# Editing a minibinder against 4-hydroxy-tetrahydrodipicolinate synthase

A helical tyrosine is the landmark of this site on 4-hydroxy-tetrahydrodipicolinate synthase from Ruminococcus sp., offering both a ring to pack against and a hydroxyl for hydrogen bonding. Around it lie a glutamine, an arginine and a spread of hydrophobic side chains. The structures and outcomes that follow are computed, with each design judged at its predicted interface, and none is measured.

Target sequence: MGGKGVISVLSNVVPRKTAEICRRFFAGDFAGSRRLQYELLPLVGALFSEVNPIPVKAGMAKLGFCENYLRLPLVPMDEQKAEVLYDLMRKQGCFEGVQV

Starting binder, 77 residues: SPFYNAFLVLLAYNPDDDGEPVFMIYIALDEDGRYNVWVLDRDENEYFISTEDSLYDAVREADRVAEDNGARLLFIV

Here is the predicted structure of the unmutated complex.
């Protein structure tokens, strides 16, 4: 199912914004969907800056959903890339006590 | 193949048709870390579009290609 990659990964971190992208798009609000897609594009770039699921695991662990642990041969996300990811998540409001 | 190296895959939909995507665009990193924009049509033909220095510019170019073909993009990877 190749069509679920971005939506699935992004929804682990910003599930309401991910759902809103799709709701706007399929409701015919293409400009509103596009604006939100562009707003999230830096976060998408960070989530795919390493092989799946390394970045999304780091993001979910930072949110408190799990431990940042992966089965070998995968290792946790590079620390500097992870800080970029966390900053982008913070800009989206991920750590303000309300699911986004 | 360029598809297996795709960084980002975008589906192009006809706004007047809620059916299947009419084509897709994928963005793949090259060995220099630049972003190559490709179109894959429904007949599995691949067309190189451009090389861009940033993901943002690559997505903007994908948008332009979609608009030129009367389509709208939805992100997919």
């Amino acid at each position: 199912m190749g069509g679920k990659g971005v939506i699935s990964v992004l929804s682990n971190v910003v599930p309401r914004k991910t759902a809103e992208i799709c709701r706007r798009f399929f409701a015919g609000d293409f400009a509103g969907s596009r604006r939100l897609q562009y707003e999230l594009l830096p976060l998408v770039g960070a989530l795919f800056s390493e092989v799946n699921p390394i970045p999304v695991k780091a993001g979910m662990a930072k949110l408190g959903f799990c431990e940042n642990y992966l089965r070998l041969p995968l290792v946790p996300m590079d620390e500097q890339k992870a800080e970029v990811l966390y900053d982008l998540m913070r800009k989206q409001g991920c750590f303000e006590g309300v699911q986004v | 193949s360029p598809f297996y190296n795709a960084f980002l895959v975008l589906l192009a939909y006809n706004p007047d048709d809620d059916g299947e995507p009419v084509f897709m665009i994928y963005i793949a990193l090259d060995e220099d870390g630049r972003y190559n924009v490709w179109v894959l049509d429904r007949d599995e033909n691949e067309y190189f579009i451009s090389t861009e220095d940033s993901l943002y510019d690559a997505v903007r170019e994908a948008d332009r290609v979609a608009e030129d073909n009367g389509a709208r993009l939805l992100f997919i990877v």

That tyrosine is target Tyr38. The binder's first helix meets it with Tyr56, Val59, Arg60 and Asp63, the last also forming a salt bridge with target Arg34. On the binder's fifth strand, Arg72 and Leu74 cover the target's Phe25, Phe26 and Phe30, while Phe75 reaches target Gln37 and Leu41. Each step edits the best design so far, the incumbent.

## Step 1: Arg72Ala

Predicted affinity after Arg72Ala stands above that of the starting design. Alanine still packs against target Phe25 and Phe30, so the long, charged side chain seems unnecessary on this aromatic patch. Further along, binder Phe75 picks up target Tyr38, and binder Ile76 gains packing and a backbone hydrogen bond with target Gln37. This variant becomes the incumbent.

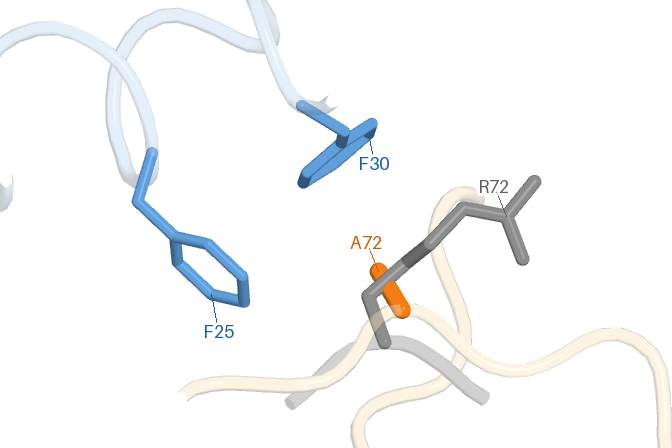
Arg72Ala beside target Phe25 and Phe30, with the old side chain gray, the new one orange and the target's residues blue. Throughout, dashed lines are the polar contacts of just the one model drawn; a bond that most other predictions lack is treated as absent in the text.

## Step 2: Ile76Thr

Given Ile76Thr, the variant is expected to roughly equal the incumbent in binding. In the loop after the fifth strand, isoleucine packs on target Val6, Ile21 and Gln37. Threonine gives that up and pairs its backbone with target Val6 and Ile7, apparently an even trade of packing for hydrogen bonds. Ile76 stays.

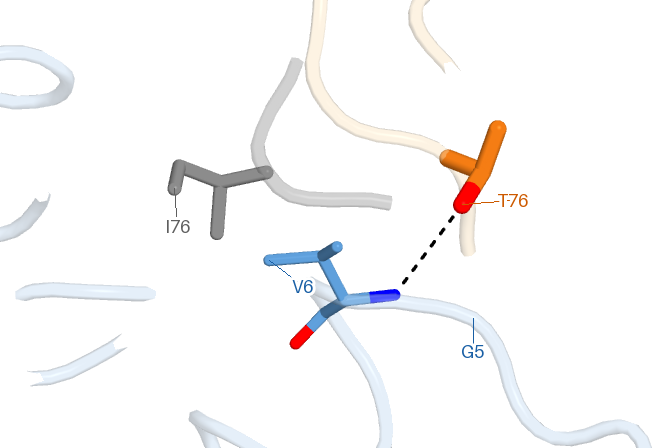
Ile76Thr near target Gly5 and Val6, with the old binder laid onto the new pose.

## Step 3: Asn5Gly

The Asn5Gly variant is predicted to bind less avidly than the incumbent. Neither residue makes steady target contact from this N-terminal loop position. Binder Ile76 loses its packing on target Gln37, but the contacts offer no direct explanation. The edit is dropped.

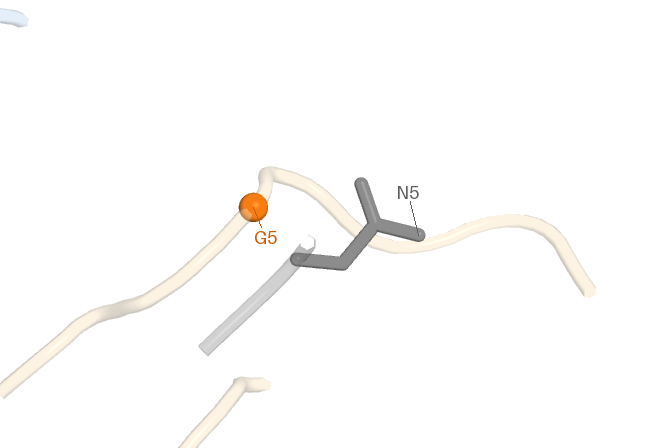
Asn5Gly, with no target residue close enough to be drawn.

## Step 4: Phe75Val

If you make Phe75Val, predicted binding goes down sharply. Valine keeps the contacts with target Gln37, including the backbone hydrogen bond, but loses target Tyr38 and Leu41. Binder Ile76 also lets go of target Val6 and Ile21. The ring probably supplies reach that a short, branched side chain cannot, and Phe75 is retained.

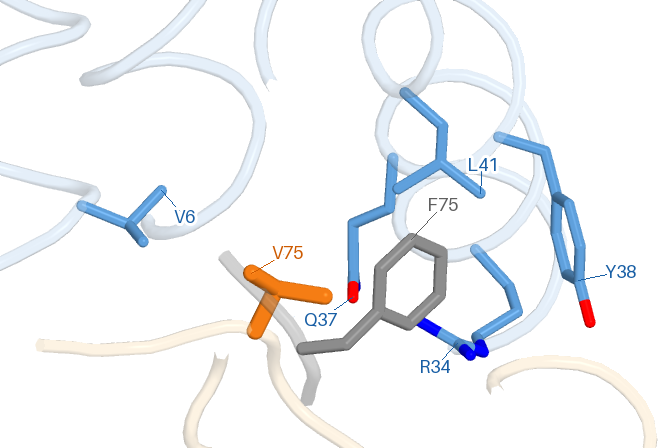
Phe75Val among target Val6, Arg34, Gln37, Tyr38 and Leu41.

## Step 5: Asn5Gly, Phe7Pro, Val59Ala and Ile76Lys

With Asn5Gly, Phe7Pro, Val59Ala and Ile76Lys together, modelled affinity rises above the incumbent's. The pose shifts. Gly5 now grazes target Phe48, Ser49 and Glu50, and Pro7 only brushes the Phe48 that phenylalanine packed against, while binder Ala6 takes up packing there and Leu8 reaches target Val44.

On the helix, Ala59 gives up target Leu41 but keeps Tyr38, to which both its backbone and that of binder Arg60 now hydrogen bond. Lys76 exchanges the isoleucine's contacts for backbone pairing with target Val6 and Ile7. No single edit can take the credit, and Asn5Gly alone was unfavorable. All four carry forward.

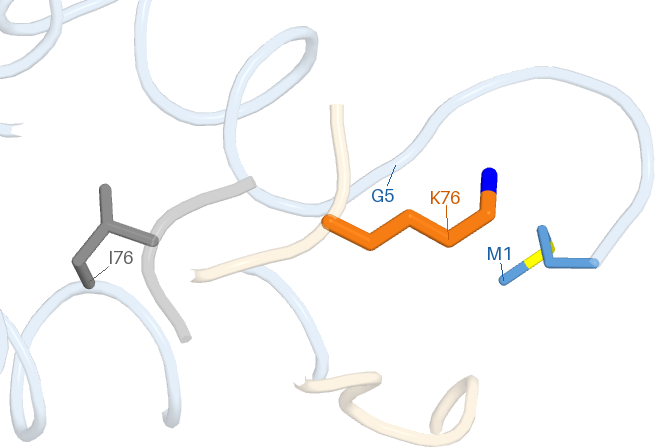
Ile76Lys near target Met1 and Gly5, with the old binder laid onto the new pose.

## Step 6: Ala6Gln

Ala6Gln is expected to leave binding about equal to the incumbent's. Alanine packs on target Phe48 and pairs with its backbone. Glutamine keeps the packing and extends to target Asn52 but loses the hydrogen bond, changes that may cancel. Ala6 stays.

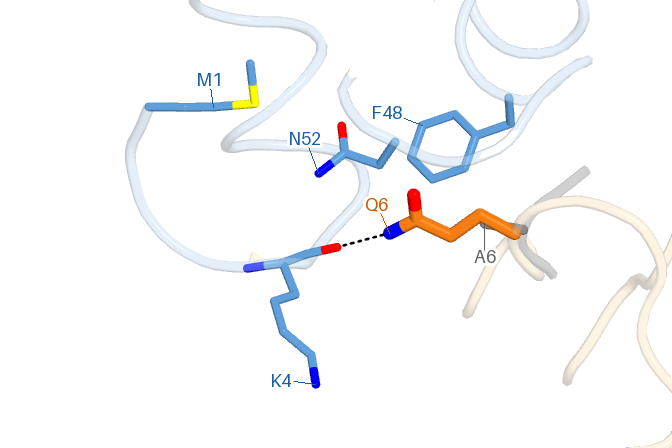
Ala6Gln with target Met1, Lys4, Phe48 and Asn52.

## Step 7: Phe3Tyr

The Phe3Tyr variant is predicted to bind about as well as the incumbent. This loop phenylalanine only skims target Ser49, and tyrosine finds no steady partner, so there seems little to gain or lose. The incumbent is unchanged.

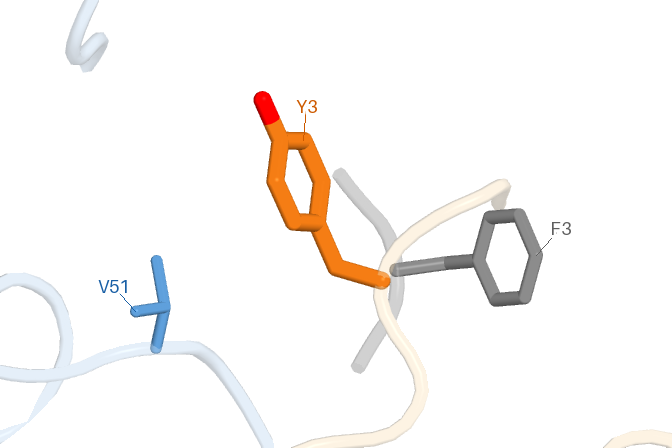
Phe3Tyr near target Val51.

## Step 8: Pro15Leu

Make Pro15Leu, and predicted binding drops steeply. Proline packs on target Phe30 from the loop after the first strand, whereas the leucine variant cannot be placed reliably on the target. Proline restricts its backbone and may hold this loop in shape, though there are no new contacts to confirm that. Pro15 stays.

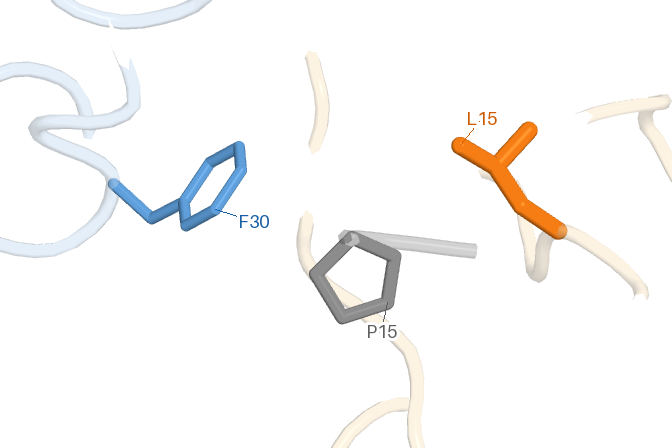
Pro15Leu by target Phe30, with the variant laid onto the earlier design's pose.

## Step 9: Tyr4Glu

Computed affinity after Tyr4Glu stands about level with the incumbent's. Tyrosine grazes target Ser49, and glutamate adds only light contact with target Glu50, Val51 and Lys81. No salt bridge forms, and this loop position looks peripheral. The edit is not kept.

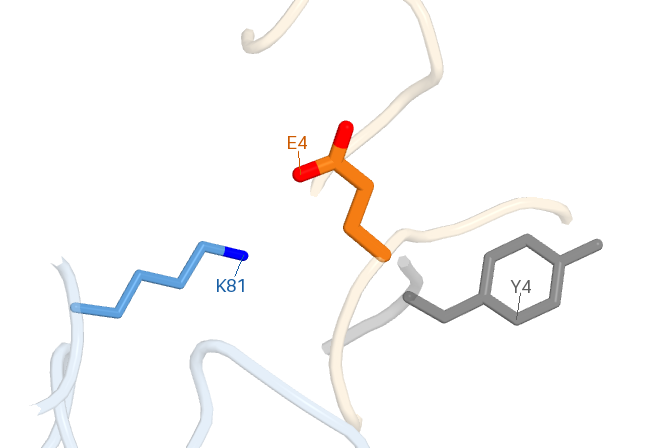
Tyr4Glu near target Lys81.

## Step 10: Ala72Tyr

Given Ala72Tyr, the variant is expected to roughly match the incumbent. Tyrosine packs on target Phe25 and Phe30, just as alanine does. Since a large ring is tolerated, arginine's earlier disadvantage may lie in charge or flexibility more than size. Ala72 remains.

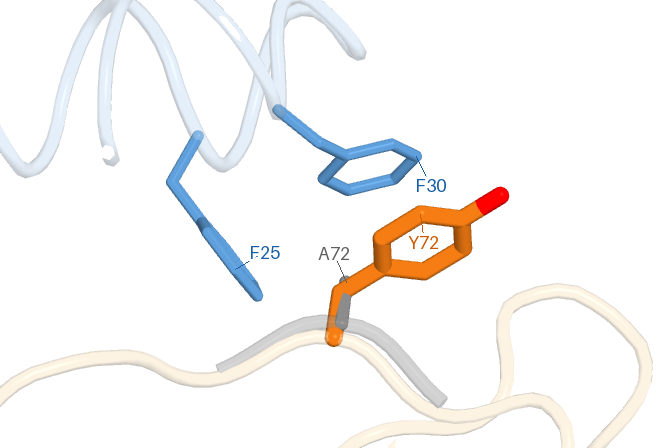
Ala72Tyr against target Phe25 and Phe30.

## Step 11: Leu74Gln

The Leu74Gln variant is predicted to bind about as avidly as the incumbent. Glutamine keeps target Phe25 but loses Phe26. Binder Phe75 also loses its hydrogen bond to target Gln37 and its packing on Leu41, and binder Val77 leaves target Ile7. The contacts do not explain why this costs so little. Leu74 stays.

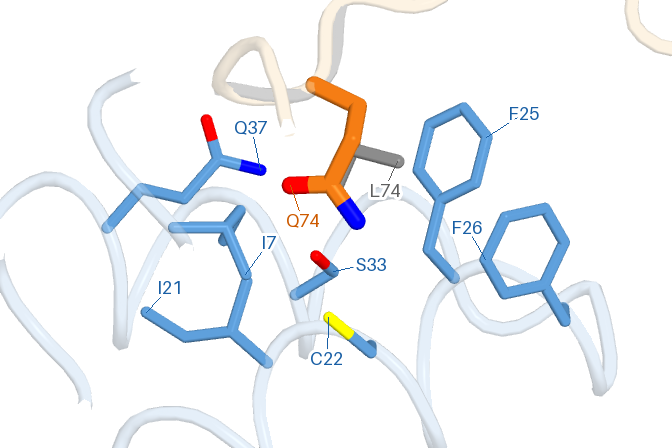
Leu74Gln among target Ile7, Ile21, Cys22, Phe25, Phe26, Ser33 and Gln37.

## Step 12: Leu73Gln

If you make Leu73Gln, modelled binding falls a long way. Leucine, on the fifth strand, packs against target Arg34 while its backbone hydrogen bonds to target Gln37. With glutamine, no dependable pose emerges. A polar amide may be a poor partner for the aliphatic stem of the arginine, or may unsettle the strand itself. The edit is discarded.

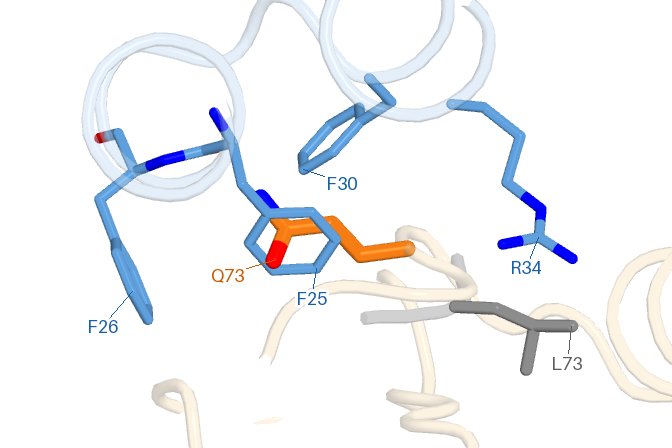
Leu73Gln near target Phe25, Phe26, Phe30 and Arg34, with the variant laid onto the earlier design's pose.

## Step 13: Leu73Phe

Predicted affinity after Leu73Phe stands below the incumbent's. The backbone bond to target Gln37 survives, but the ring packs on target Gln37 and Tyr38 in place of Arg34, and binder Arg60 loses its backbone bond to Tyr38. Hydrophobicity alone seems insufficient, perhaps because the ring disturbs the helix's seat on the tyrosine. Leu73 stays.

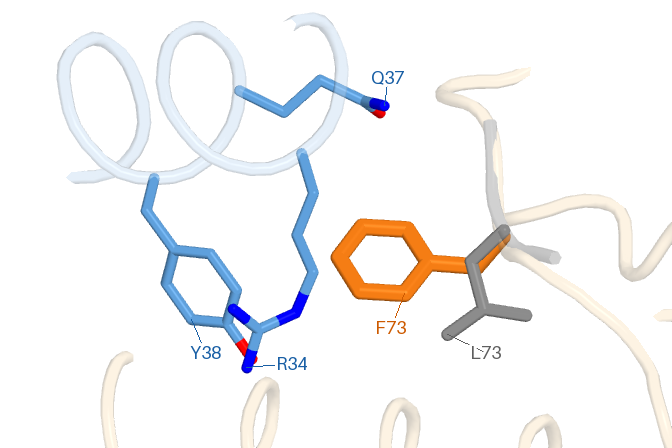
Leu73Phe with target Arg34, Gln37 and Tyr38.

## Step 14: Leu73Tyr

Given Leu73Tyr, the variant is expected to fall far short of the incumbent. Its placement is too uncertain to tell what replaces leucine's contacts with target Arg34 and Gln37. Tyrosine combines phenylalanine's bulk with a polar tip, so all three substitutions suggest a preference for a moderate aliphatic side chain. The incumbent holds.

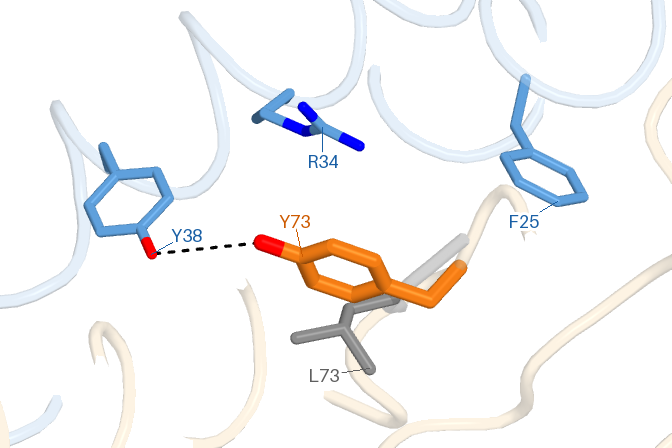
Leu73Tyr near target Phe25, Arg34 and Tyr38.

## Step 15: Pro15Ala, Phe23Ala, Asp63Glu and Leu74Ile

The variant with Pro15Ala, Phe23Ala, Asp63Glu and Leu74Ile is predicted to bind far less avidly than the incumbent. No trustworthy pose results. The edits alter Pro15 on target Phe30, Asp63 on target Arg34 and Tyr38, and Leu74 on target Phe25 and Phe26. Binder Phe23, on the second strand, has no steady target contact but might support the fold. Losing proline is a suspect, given step 8, but the effects cannot be separated. None is kept.

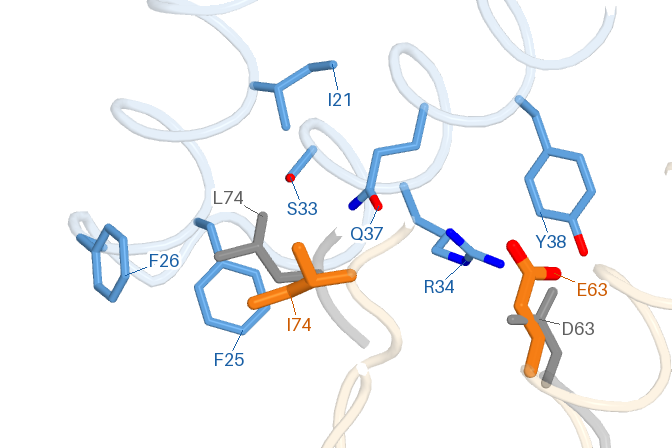
Leu74Ile and Asp63Glu near target Ile21, Phe25, Phe26, Ser33, Arg34, Gln37 and Tyr38, with the variant laid onto the earlier design's pose.

## Step 16: Leu10Ala

Make Leu10Ala, and predicted binding goes down. This first-strand leucine only brushes target Arg34 and Gln37, and alanine has no steady contact. Yet binder Leu73 loses its bond to target Gln37 and Phe75 loses target Val6 and Ile7, although binder Val77 gains backbone pairing with target Val9 and Leu10. The binder's leucine may act as a prop for the fifth strand, and it stays.

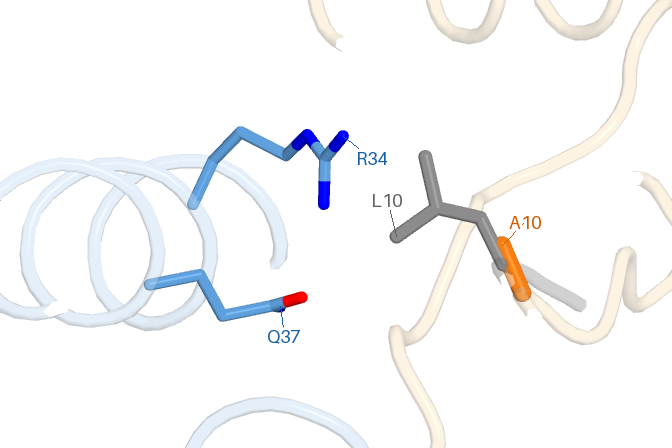
Leu10Ala near target Arg34 and Gln37.

## Step 17: Ala6Val, Ala59Ser, Arg60His and Phe75Gln

After Ala6Val, Ala59Ser, Arg60His and Phe75Gln, modelled affinity stands far below the incumbent's. The binder adopts a different pose. Val6 leaves target Phe48 and just grazes Leu41, while Ser59 and His60 both lose target Tyr38. Phe75 had been nestled among target Val6, Ile7, Leu10, Ile21, Gln37, Leu41 and Val44, whereas glutamine merely hydrogen bonds to target Arg34. Losing the ring plausibly contributes, as in step 4, but its share is unknown. The set is dropped.

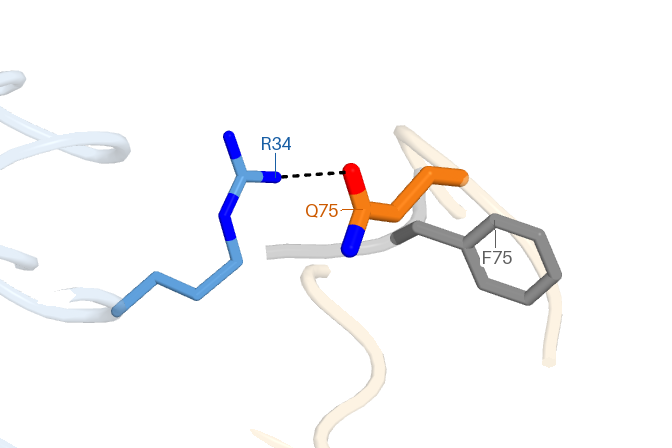
Phe75Gln with target Arg34, the old binder laid onto the new pose.

## Step 18: Tyr4Asn, Val9Thr, Leu74Arg and Val77Ile

Given Tyr4Asn, Val9Thr, Leu74Arg and Val77Ile, the variant is expected to bind much more weakly than the incumbent. The model settles on no convincing pose. Beforehand, binder Tyr4 and Val9 lightly touch target Ser49 and Val6 respectively, Leu74 packs on target Phe25 and Phe26, and Val77 on target Ile7. Arginine's charge could be costly where neutral glutamine is tolerated, but no variant isolates it. None carries forward.

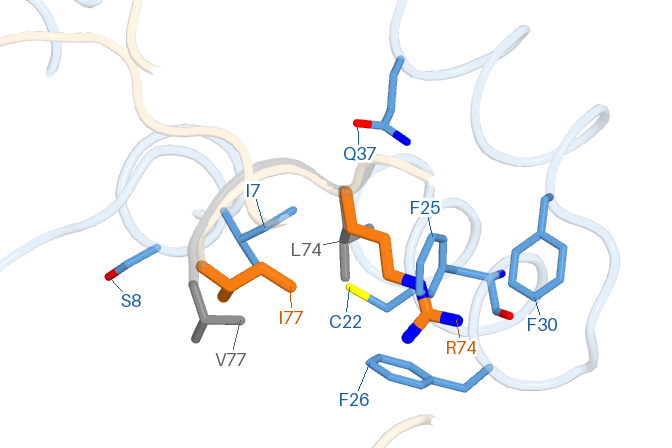
Leu74Arg and Val77Ile near target Ile7, Ser8, Cys22, Phe25, Phe26, Phe30 and Gln37, with the variant laid onto the earlier design's pose.

## Step 19: Leu8Val

The Leu8Val variant is predicted to bind more avidly than the incumbent. Both residues pack on target Val44 and Phe48, and binder Val77 loses target Ile7, so the contacts do not account for the gain. Beta-branched valine may simply suit the first strand better. The edit is kept.

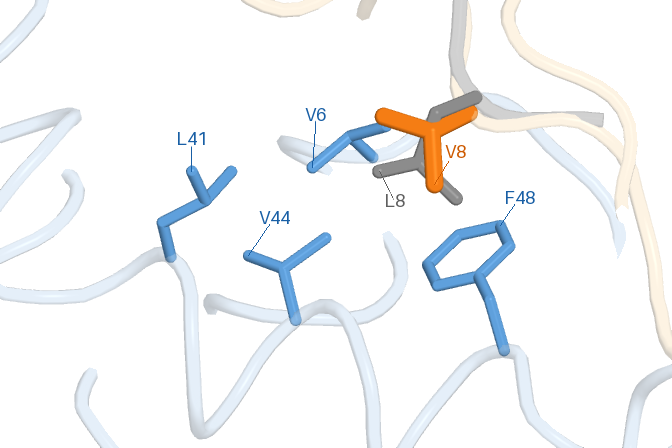
Leu8Val with target Val6, Leu41, Val44 and Phe48.

## The resulting design

The best design overall is that of step 19, carrying Asn5Gly, Phe7Pro, Leu8Val, Val59Ala, Arg72Ala and Ile76Lys. It is predicted to bind far better than the start, with a confidently modelled interface.

Final sequence: SPFYGAPVVLLAYNPDDDGEPVFMIYIALDEDGRYNVWVLDRDENEYFISTEDSLYDAAREADRVAEDNGAALLFKV

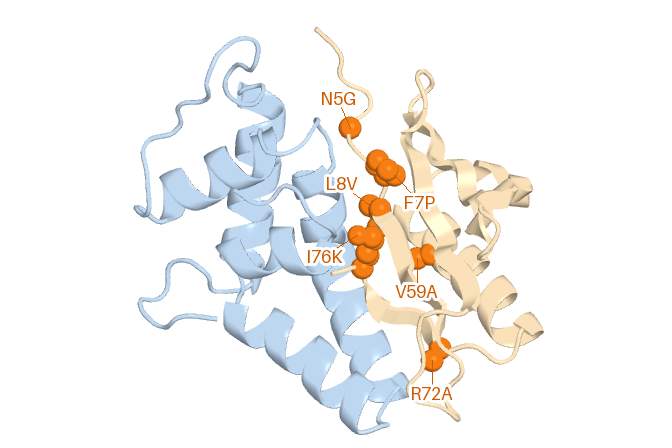
The whole final complex, with the target pale blue, the binder pale orange and the side chains that differ from the start as orange spheres.

## What this target wants

The predictions favor an interface built on the binder's fifth strand: phenylalanine at 75, set into the hydrophobic surface around target Leu41, and leucine at 73 against target Arg34, with both backbones bonded to target Gln37. Positions 72 and 74, facing target Phe25, accept the uncharged side chains tried singly, while the backbone at 76 pairs with target Val6 and Ile7.

The favored design also holds target Tyr38 with binder Tyr56, Ala59, Arg60 and Asp63, keeping the salt bridge to target Arg34, though none of these is tested alone. It has proline at 15 on target Phe30, a supporting leucine at 10, and valine at 8 against target Val44 and Phe48. The single edits at 3, 4 and 6 make little predicted difference.

The computed results argue against shrinking the binder's Phe75 or Leu10, replacing Pro15, putting a polar or aromatic side chain at 73, or keeping arginine at 72 against the target's phenylalanines.